Engineer: An aspartate in a loop between two helical stretches marks the site on our target, a DUF4920 domain-containing protein from the Bacteroidota/Chlorobiota group. The binder is an antibody Fv, numbered sequentially along each chain.

Target: MKYIKFLPVIIFLFSFTALSQNDDMKKEGEKVEAKELADGILYGADINSDLKVLGVADIYNDTSAYVGKTVVLKGNMSELCRTGGCWTVLSDGTNNIRALTLHKFIMPKEMDITGKVAVVEGVFSIKEITEEQAKHFAEEAGTDPNLVKGPQKMYRILATGIKILK

Starting design: VH: QVQLQQPGAEVVKPGASVRLSCKASGYTFTEFQMNWVKQRPGQGLEWIGNIWPGSGSTNHNEKFKSKATLTADTSSSTAYMQLSSLTSDDSAVYYCARPEPGRRGLAYWGQGTTLTVSS VL: DVQMTQSPASLSVSVGETVTITCRASENINNELAWYQQKQGKSPQLLVYAASNLEAGVPSRFSGSGSGTQYSLKINSLQSEDFGSYYCQHYSASSKTFGSGTKLEIK

Backbone model:
């Protein structure tokens, strides 16, 4: 019962620090590959229309059903990585799921996300992150890292595509 | 365009207090920490502290914890630093500065306020 | 408390030379380090963040390197506009520490 699935976490712990350090848009020439669609703007790969569209609460109500699975998640955007547009948070007002692009694609870091809804496709997992990692996420979102207390559970999607609805 | 506007000069007497201002424009004021930096004539840079205007929380260099009080007025997008019990050692240029998002260096700087503490 | 030891304190060099300035931290700072240039009478300008990332608009003759406790700023083929003072800075969630500075002067 005490087993924590940190196999990807070990790699991502070190990658998280490197990821923050490698957000230099000038040197790596990061691109925003936006595709305009009738109902929104797509970043990354197409969203599989054959998958059921889930809400944040649907995943939280039965996380074991979705761990390790490709999901399509729809939710309100509550945070955006202002460092490089490489993650966003989808929220239902209470619960949060972080969509990470892993630098395979990016969103515009200056985007106004007020009132925006996004649809994300990717693999769902739960990762325990250290207090220090959580502080980095806060700073990337433009919030005070010193309000972070202790390790956090991160409910996350390793995203292949994110569509921001009209 | 991000801009940080500071008065050019202030002259005050020893023992008094002064409140230095930094008016921000061109960005959402509450989304970024504001930092204050001291530079005495011919000398290096010293970090005084920062404020997160959204929460009002502050952090200080221990050296300045009793000297400097940091506040922010979100309605006017203005950060303030009050310096108390002024001495000649407080005569310096004081900069406000803001980083890019994330844990990064200070990308945007005001032009600095030259504070002269003189009897 | 992280201590930053910056060297040298000053350099007298000619245009076209290659310059290296170093900062040593008292503990591992995980590349949370910036470099600044300050020209006489001006505000500091960010050159490098996260140890090695050039700020937008900074000429490619500037490069930052290092890891752990040892960090360097290198200026290849020095130009006349590069003279001034240079500072390293460690930054964390709650505090920041500048190095003592390096004054770069025309020989």
């Amino acid at each position: 019962m005490k087993y924590i699935k940190f196999l990807p976490v070990i790699i991502f712990l070190f990658s998280f620090t490197a990821l923050s350090q490698n957000d230099d848009m000038k040197k790596e020439g990061e691109k925003v590959e936006a595709k305009e669609l009738a109902d929104g703007i797509l970043y990354g790969a197409d969203i599989n229309s054959d998958l059921k569209v889930l809400g944040v609460a649907d995943i939280y109500n039965d996380t074991s059903a979705y761990v390790g699975k490709t999901v399509v998640l729809k939710g309100n955007m509550s945070e955006l990585c202002r460092t490089g547009g490489c993650w966003t948070v989808l929220s239902d007002g209470t619960n949060n799921i972080r969509a990470l692009t892993l630098h395979k694609f990016i969103m515009p870091k200056e985007m106004d996300i007020t009132g925006k809804v996004a649809v994300v496709e990717g693999v769902f997992s739960i990762k325990e992150i250290t207090e220090e990692q959580a502080k980095h996420f806060a700073e990337e979102a433009g919030t005070d890292p010193n309000l972070v207390k202790g390790p956090q559970k991160m409910y996350r999607i390793l995203a292949t595509g994110i569509k921001i609805l009209k | 365009q991000v801009q940080l506007q500071q008065p050019g000069a202030e002259v005050v007497k020893p023992g008094a207090s002064v409140r230095l201002s930094c008016k921000a424009s061109g960005y959402t004021f509450t989304e970024f920490q504001m930092n204050w930096v001291k530079q005495r004539p011919g000398q290096g840079l010293e970090w005084i502290g920062n404020i997160w205007p959204g929460s009002g929380s502050t952090n200080h260099n221990e050296k300045f914890k009793s000297k400097a009080t940091l506040t922010a007025d979100t309605s006017s997008s203005t950060a303030y630093m009050q310096l108390s019990s002024l001495t000649s050692d407080d005569s310096a240029v004081y900069y406000c500065a803001r980083p890019e998002p994330g844990r990064r260096g200070l990308a945007y700087w005001g032009q600095g306020t030259t504070l002269t503490v003189s009897s | 408390d992280v201590q930053m030891t910056q060297s040298p304190a000053s350099l007298s060099v000619s245009v076209g030379e290659t310059v290296t300035i170093t900062c040593r931290a008292s503990e591992n700072i995980n590349n949370e380090l910036a470099w600044y240039q300050q020209k006489q009478g001006k505000s500091p300008q960010l050159l490098v963040y996260a140890a090695s990332n050039l700020e937008a608009g900074v000429p490619s003759r500037f490069s930052g390197s290092g890891s752990g406790t040892q960090y360097s700023l290198k200026i290849n083929s020095l130009q006349s506009e590069d003279f001034g003072s240079y500072y390293c800075q460690h930054y964390s969630a709650s505090s920041k520490t500048f190095g003592s500075g390096t004054k770069l002067e025309i020989k």

Analyst: Structures and outcomes alike are computed, with each effect read from comparing predicted interfaces, and nothing is measured. That aspartate is the target's D144. VH CDR-H2 and VL CDR-L3 meet the stretch around it, while VH CDR-H3 reaches an acidic helix and the loop bearing R82 and T83.

Engineer: Is VH G102→Q, in CDR-H3, something I'd regret ordering?

Analyst: Probably; predicted binding gets worse. The glycine makes a backbone-to-backbone hydrogen bond with target E139. Glutamine instead bonds to target T83 and packs against T83 and E140. The pose shifts, costing VH P101 its contacts with the target and VH R103 its salt bridge to E132. This close approach seems to suit having no side chain.

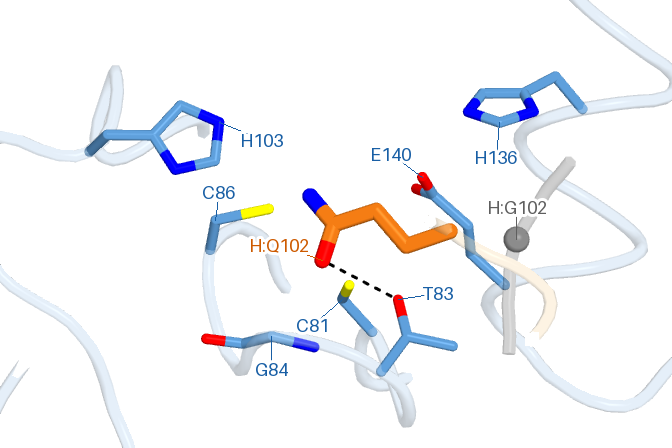
VH G102→Q near target T83, H136 and E140, with the old side chain gray, the new one orange and target residues blue. Each close-up shows one of several predicted models, with close polar atoms joined by dashes; the text counts only contacts that most of the models share.

Engineer: Does binding survive VL A93→G, in CDR-L3, intact?

Analyst: Yes, predicted binding is about the same. Alanine rests against target P145 and hydrogen-bonds to N146 through its backbone. Glycine keeps no stable contact, but the binder adopts a different pose, so the tie says little about those contacts. The parent, our best design so far, stays.

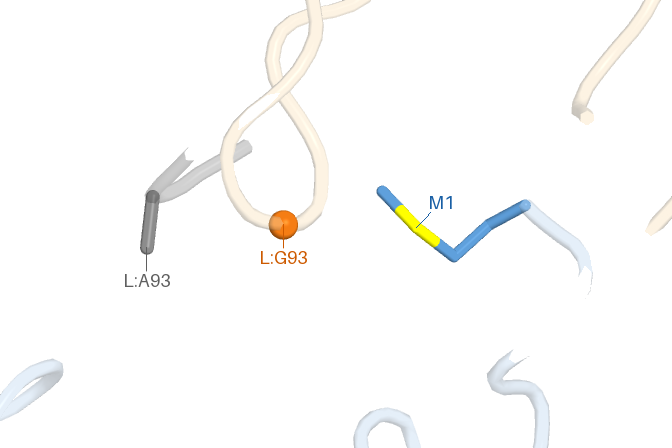
VL A93→G with target M1, the old binder overlaid on the new pose.

Engineer: Does VH W52→Y, in CDR-H2, strengthen the hold on the target?

Analyst: No, modelled binding stays roughly where it was. Either ring lies along target G142, T143, D144 and P145, and with tyrosine VH N59 gains a hydrogen bond to D144. The smaller aromatic appears sufficient in this parent, but is not carried forward.

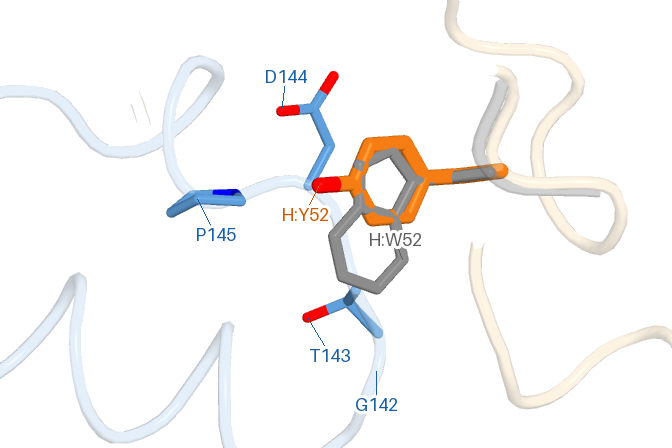
VH W52→Y beside target G142 through P145.

Engineer: State whether VH E31→L, in CDR-H1, is favourable or unfavourable.

Analyst: Favourable, by prediction. Glutamate only grazes target R82 and G142, whereas leucine packs against R82, and in the shifted pose VH N59 bonds to D144. Leucine may suit the arginine's long aliphatic stem, and shedding a negative charge may help at such an acidic site. This variant becomes the parent.

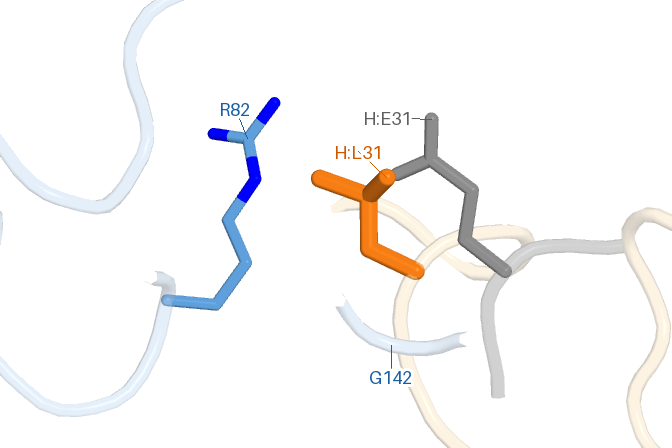
VH E31→L with target R82 and G142.

Engineer: Would I regret ordering the framework edit VL Y49→T?

Analyst: Probably; binding is expected to weaken. Neither residue touches the target consistently, yet VH R103 loses its salt bridge to E132 and its packing on H136 and E139, while VH R104 takes over at the two glutamates. The tyrosine may help position CDR-H3.

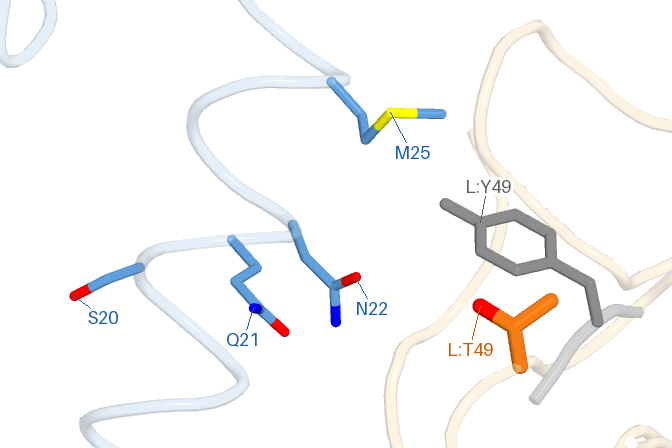
VL Y49→T near target S20, Q21, N22 and M25.

Engineer: Does binding come through VL A93→Y intact?

Analyst: No, predicted binding falls sharply. Alanine fits against target P145 and N146, but the tyrosine variant has no reliable pose, so its contacts are unknown. A ring is plausibly too bulky here.

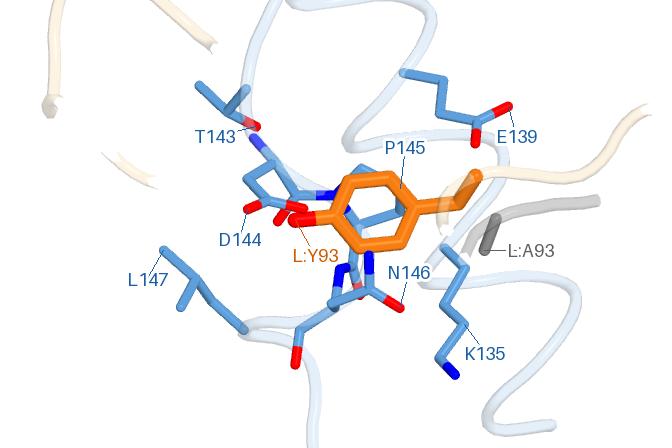
VL A93→Y overlaid on the parent's pose, near target K135, P145 and N146.

Engineer: Does VH S57→G, in CDR-H2, tighten the binder's grip?

Analyst: Yes, it strengthens predicted binding. Serine hydrogen-bonds to target D144, which glycine only brushes. VH S55 takes up that bond and packs against the aspartate, and VH W52 now reaches E139. Meanwhile VH L31 leaves R82, and VH N59 loses its bonds to D144 and N146. Glycine may let the loop settle more comfortably. The new parent carries both VH L31 and G57.

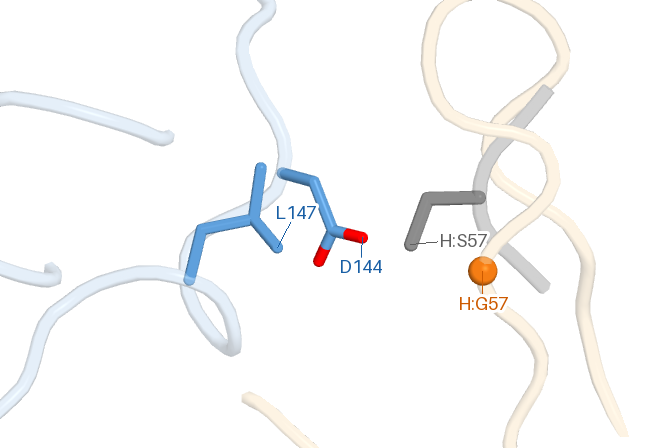
VH S57→G with target D144 and L147.

Engineer: Is VH S55→D, in the same loop, favourable or unfavourable?

Analyst: Strongly unfavourable in the prediction. Serine donates a hydrogen bond to target D144, and with aspartate no dependable pose emerges. Replacing that donor with a like charge probably brings repulsion.

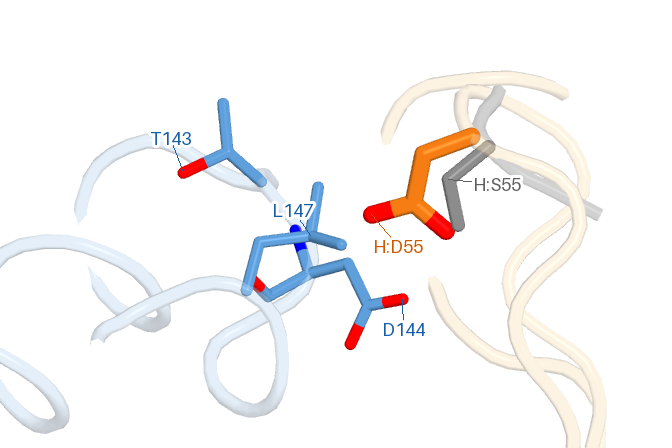
VH S55→D overlaid on the parent's pose, beside target T143, D144 and L147.

Engineer: Is VH S55→Y an order I'd regret?

Analyst: Probably; computed binding is far worse, again without a trustworthy pose. Tyrosine has a hydroxyl but holds it much farther out than serine does. Together, these two variants suggest that target D144 needs a small donor close by.

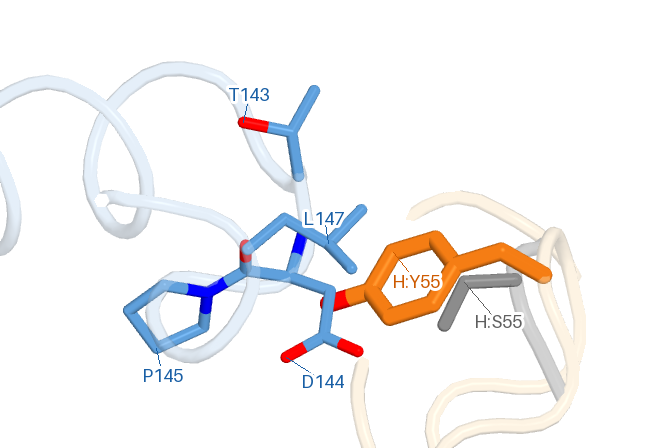
VH S55→Y overlaid on the parent's pose, near target T143, D144, P145 and L147.

Engineer: Does binding survive VH R103→N, in CDR-H3?

Analyst: No, it is predicted to weaken. Arginine forms salt bridges with target E132 and E139, and both bonds to and packs against H136. Asparagine retains only packing on E139. New contacts, including one from VH Q33 to E139, apparently cannot replace a long cation spanning two glutamates.

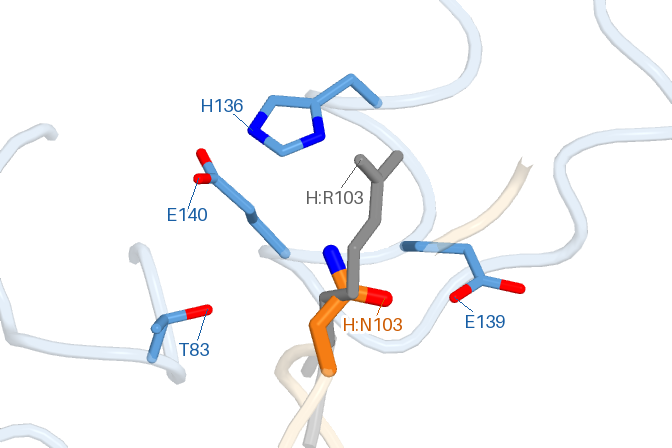
VH R103→N with target T83, H136, E139 and E140.

Engineer: Does VH T30→V, in CDR-H1, strengthen the hold?

Analyst: No, expected binding is essentially unchanged. These similarly shaped residues both just skim target G142, so the hydroxyl seems to matter little. The parent keeps threonine.

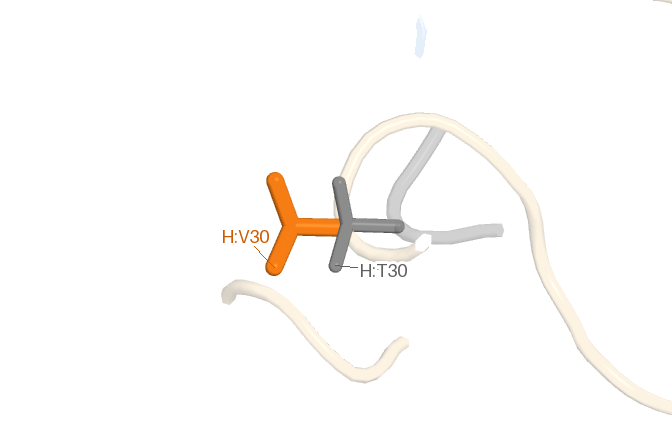
VH T30→V, with no target residue close enough to be drawn.

Engineer: State which way VL A93→V moves binding.

Analyst: It is predicted to be very unfavourable. Valine still packs against target P145 and adds K135, but the pose shifts and the backbone bond to N146 disappears. As with tyrosine, extra bulk seems not to fit.

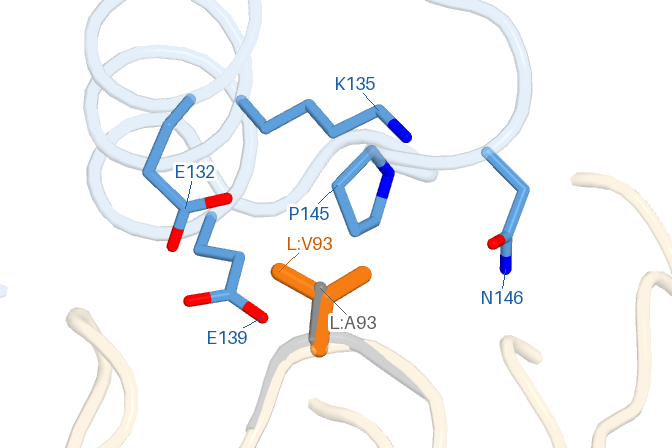
VL A93→V near target K135, P145 and N146.

Engineer: Would I regret VH W52→Y on the current parent?

Analyst: Probably; modelled binding is now far worse. Tyrosine still covers target G142 through P145 but misses E139, which tryptophan reaches in this parent. VH S55 also loses its hold on D144, though VH N59 regains N146. The once neutral edit may hurt because the resettled loop depends on the larger ring.

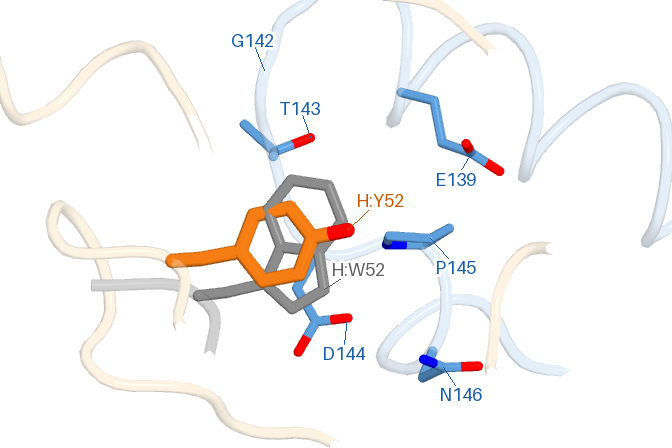
VH W52→Y with target E139 and G142 through N146.

Engineer: And does this parent's binding survive VL A93→G?

Analyst: No, here predicted binding weakens. The contacts with target P145 and N146 vanish, as does the backbone bond between VH G102 and E139. Alanine's methyl seems to help seat this pose without crowding it.

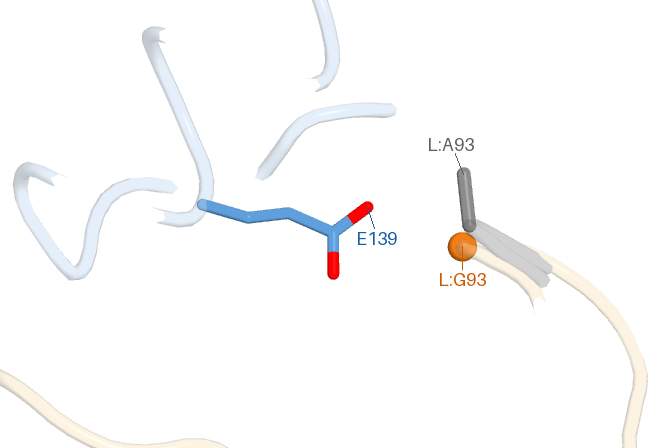
VL A93→G with target E139, the old binder overlaid on the new pose.

Engineer: Does VL Y49→L, in the framework, strengthen binding?

Analyst: No, computed binding gets much weaker. Tyrosine has no stable target contact, and leucine merely grazes D23. As with threonine, VH R104 replaces R103 at target E132, and R103 also loses its bond to H136. That repeat suggests an indirect supporting role for the ring.

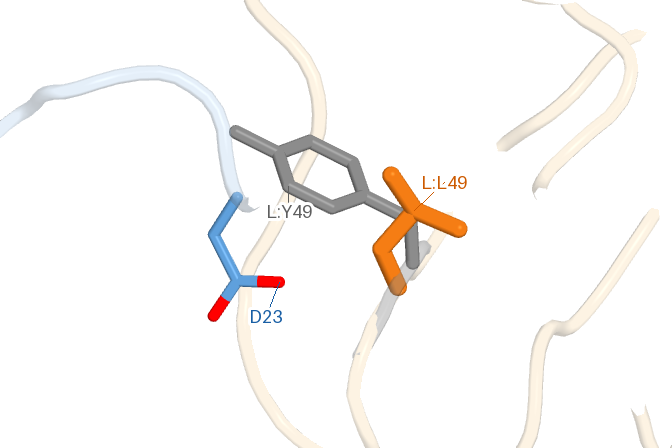
VL Y49→L near target D23.

Engineer: Which design comes out best overall?

Analyst: The one carrying VH E31→L and VH S57→G, with a confidently modelled interface and far better predicted binding than the start.

Final design: VH: QVQLQQPGAEVVKPGASVRLSCKASGYTFTLFQMNWVKQRPGQGLEWIGNIWPGSGGTNHNEKFKSKATLTADTSSSTAYMQLSSLTSDDSAVYYCARPEPGRRGLAYWGQGTTLTVSS VL: DVQMTQSPASLSVSVGETVTITCRASENINNELAWYQQKQGKSPQLLVYAASNLEAGVPSRFSGSGSGTQYSLKINSLQSEDFGSYYCQHYSASSKTFGSGTKLEIK

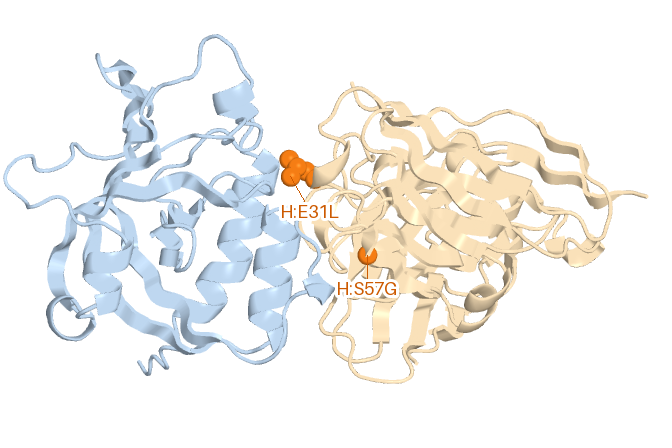
The whole final complex, with the target pale blue, the binder pale orange and side chains that differ from the start as orange spheres.

Engineer: What does this target want from a binder?

Analyst: The predictions favour a long cation at VH 103 between target E132 and E139, and glycine at VH 102 against E139's backbone, beside VH P101 on R82 and T83. They favour tryptophan at VH 52 spanning E139 and G142 through P145, serine at VH 55 bonding to D144, and glycine at VH 57. Alanine suits VL 93 against P145 and N146. Leucine is preferred to glutamate at VH 31, though its packing on R82 does not persist.

They disfavour acid or bulk at VH 55, larger side chains at VL 93, and replacing VL Y49 with threonine or leucine. They also caution that an edit neutral in one parent can be costly in another.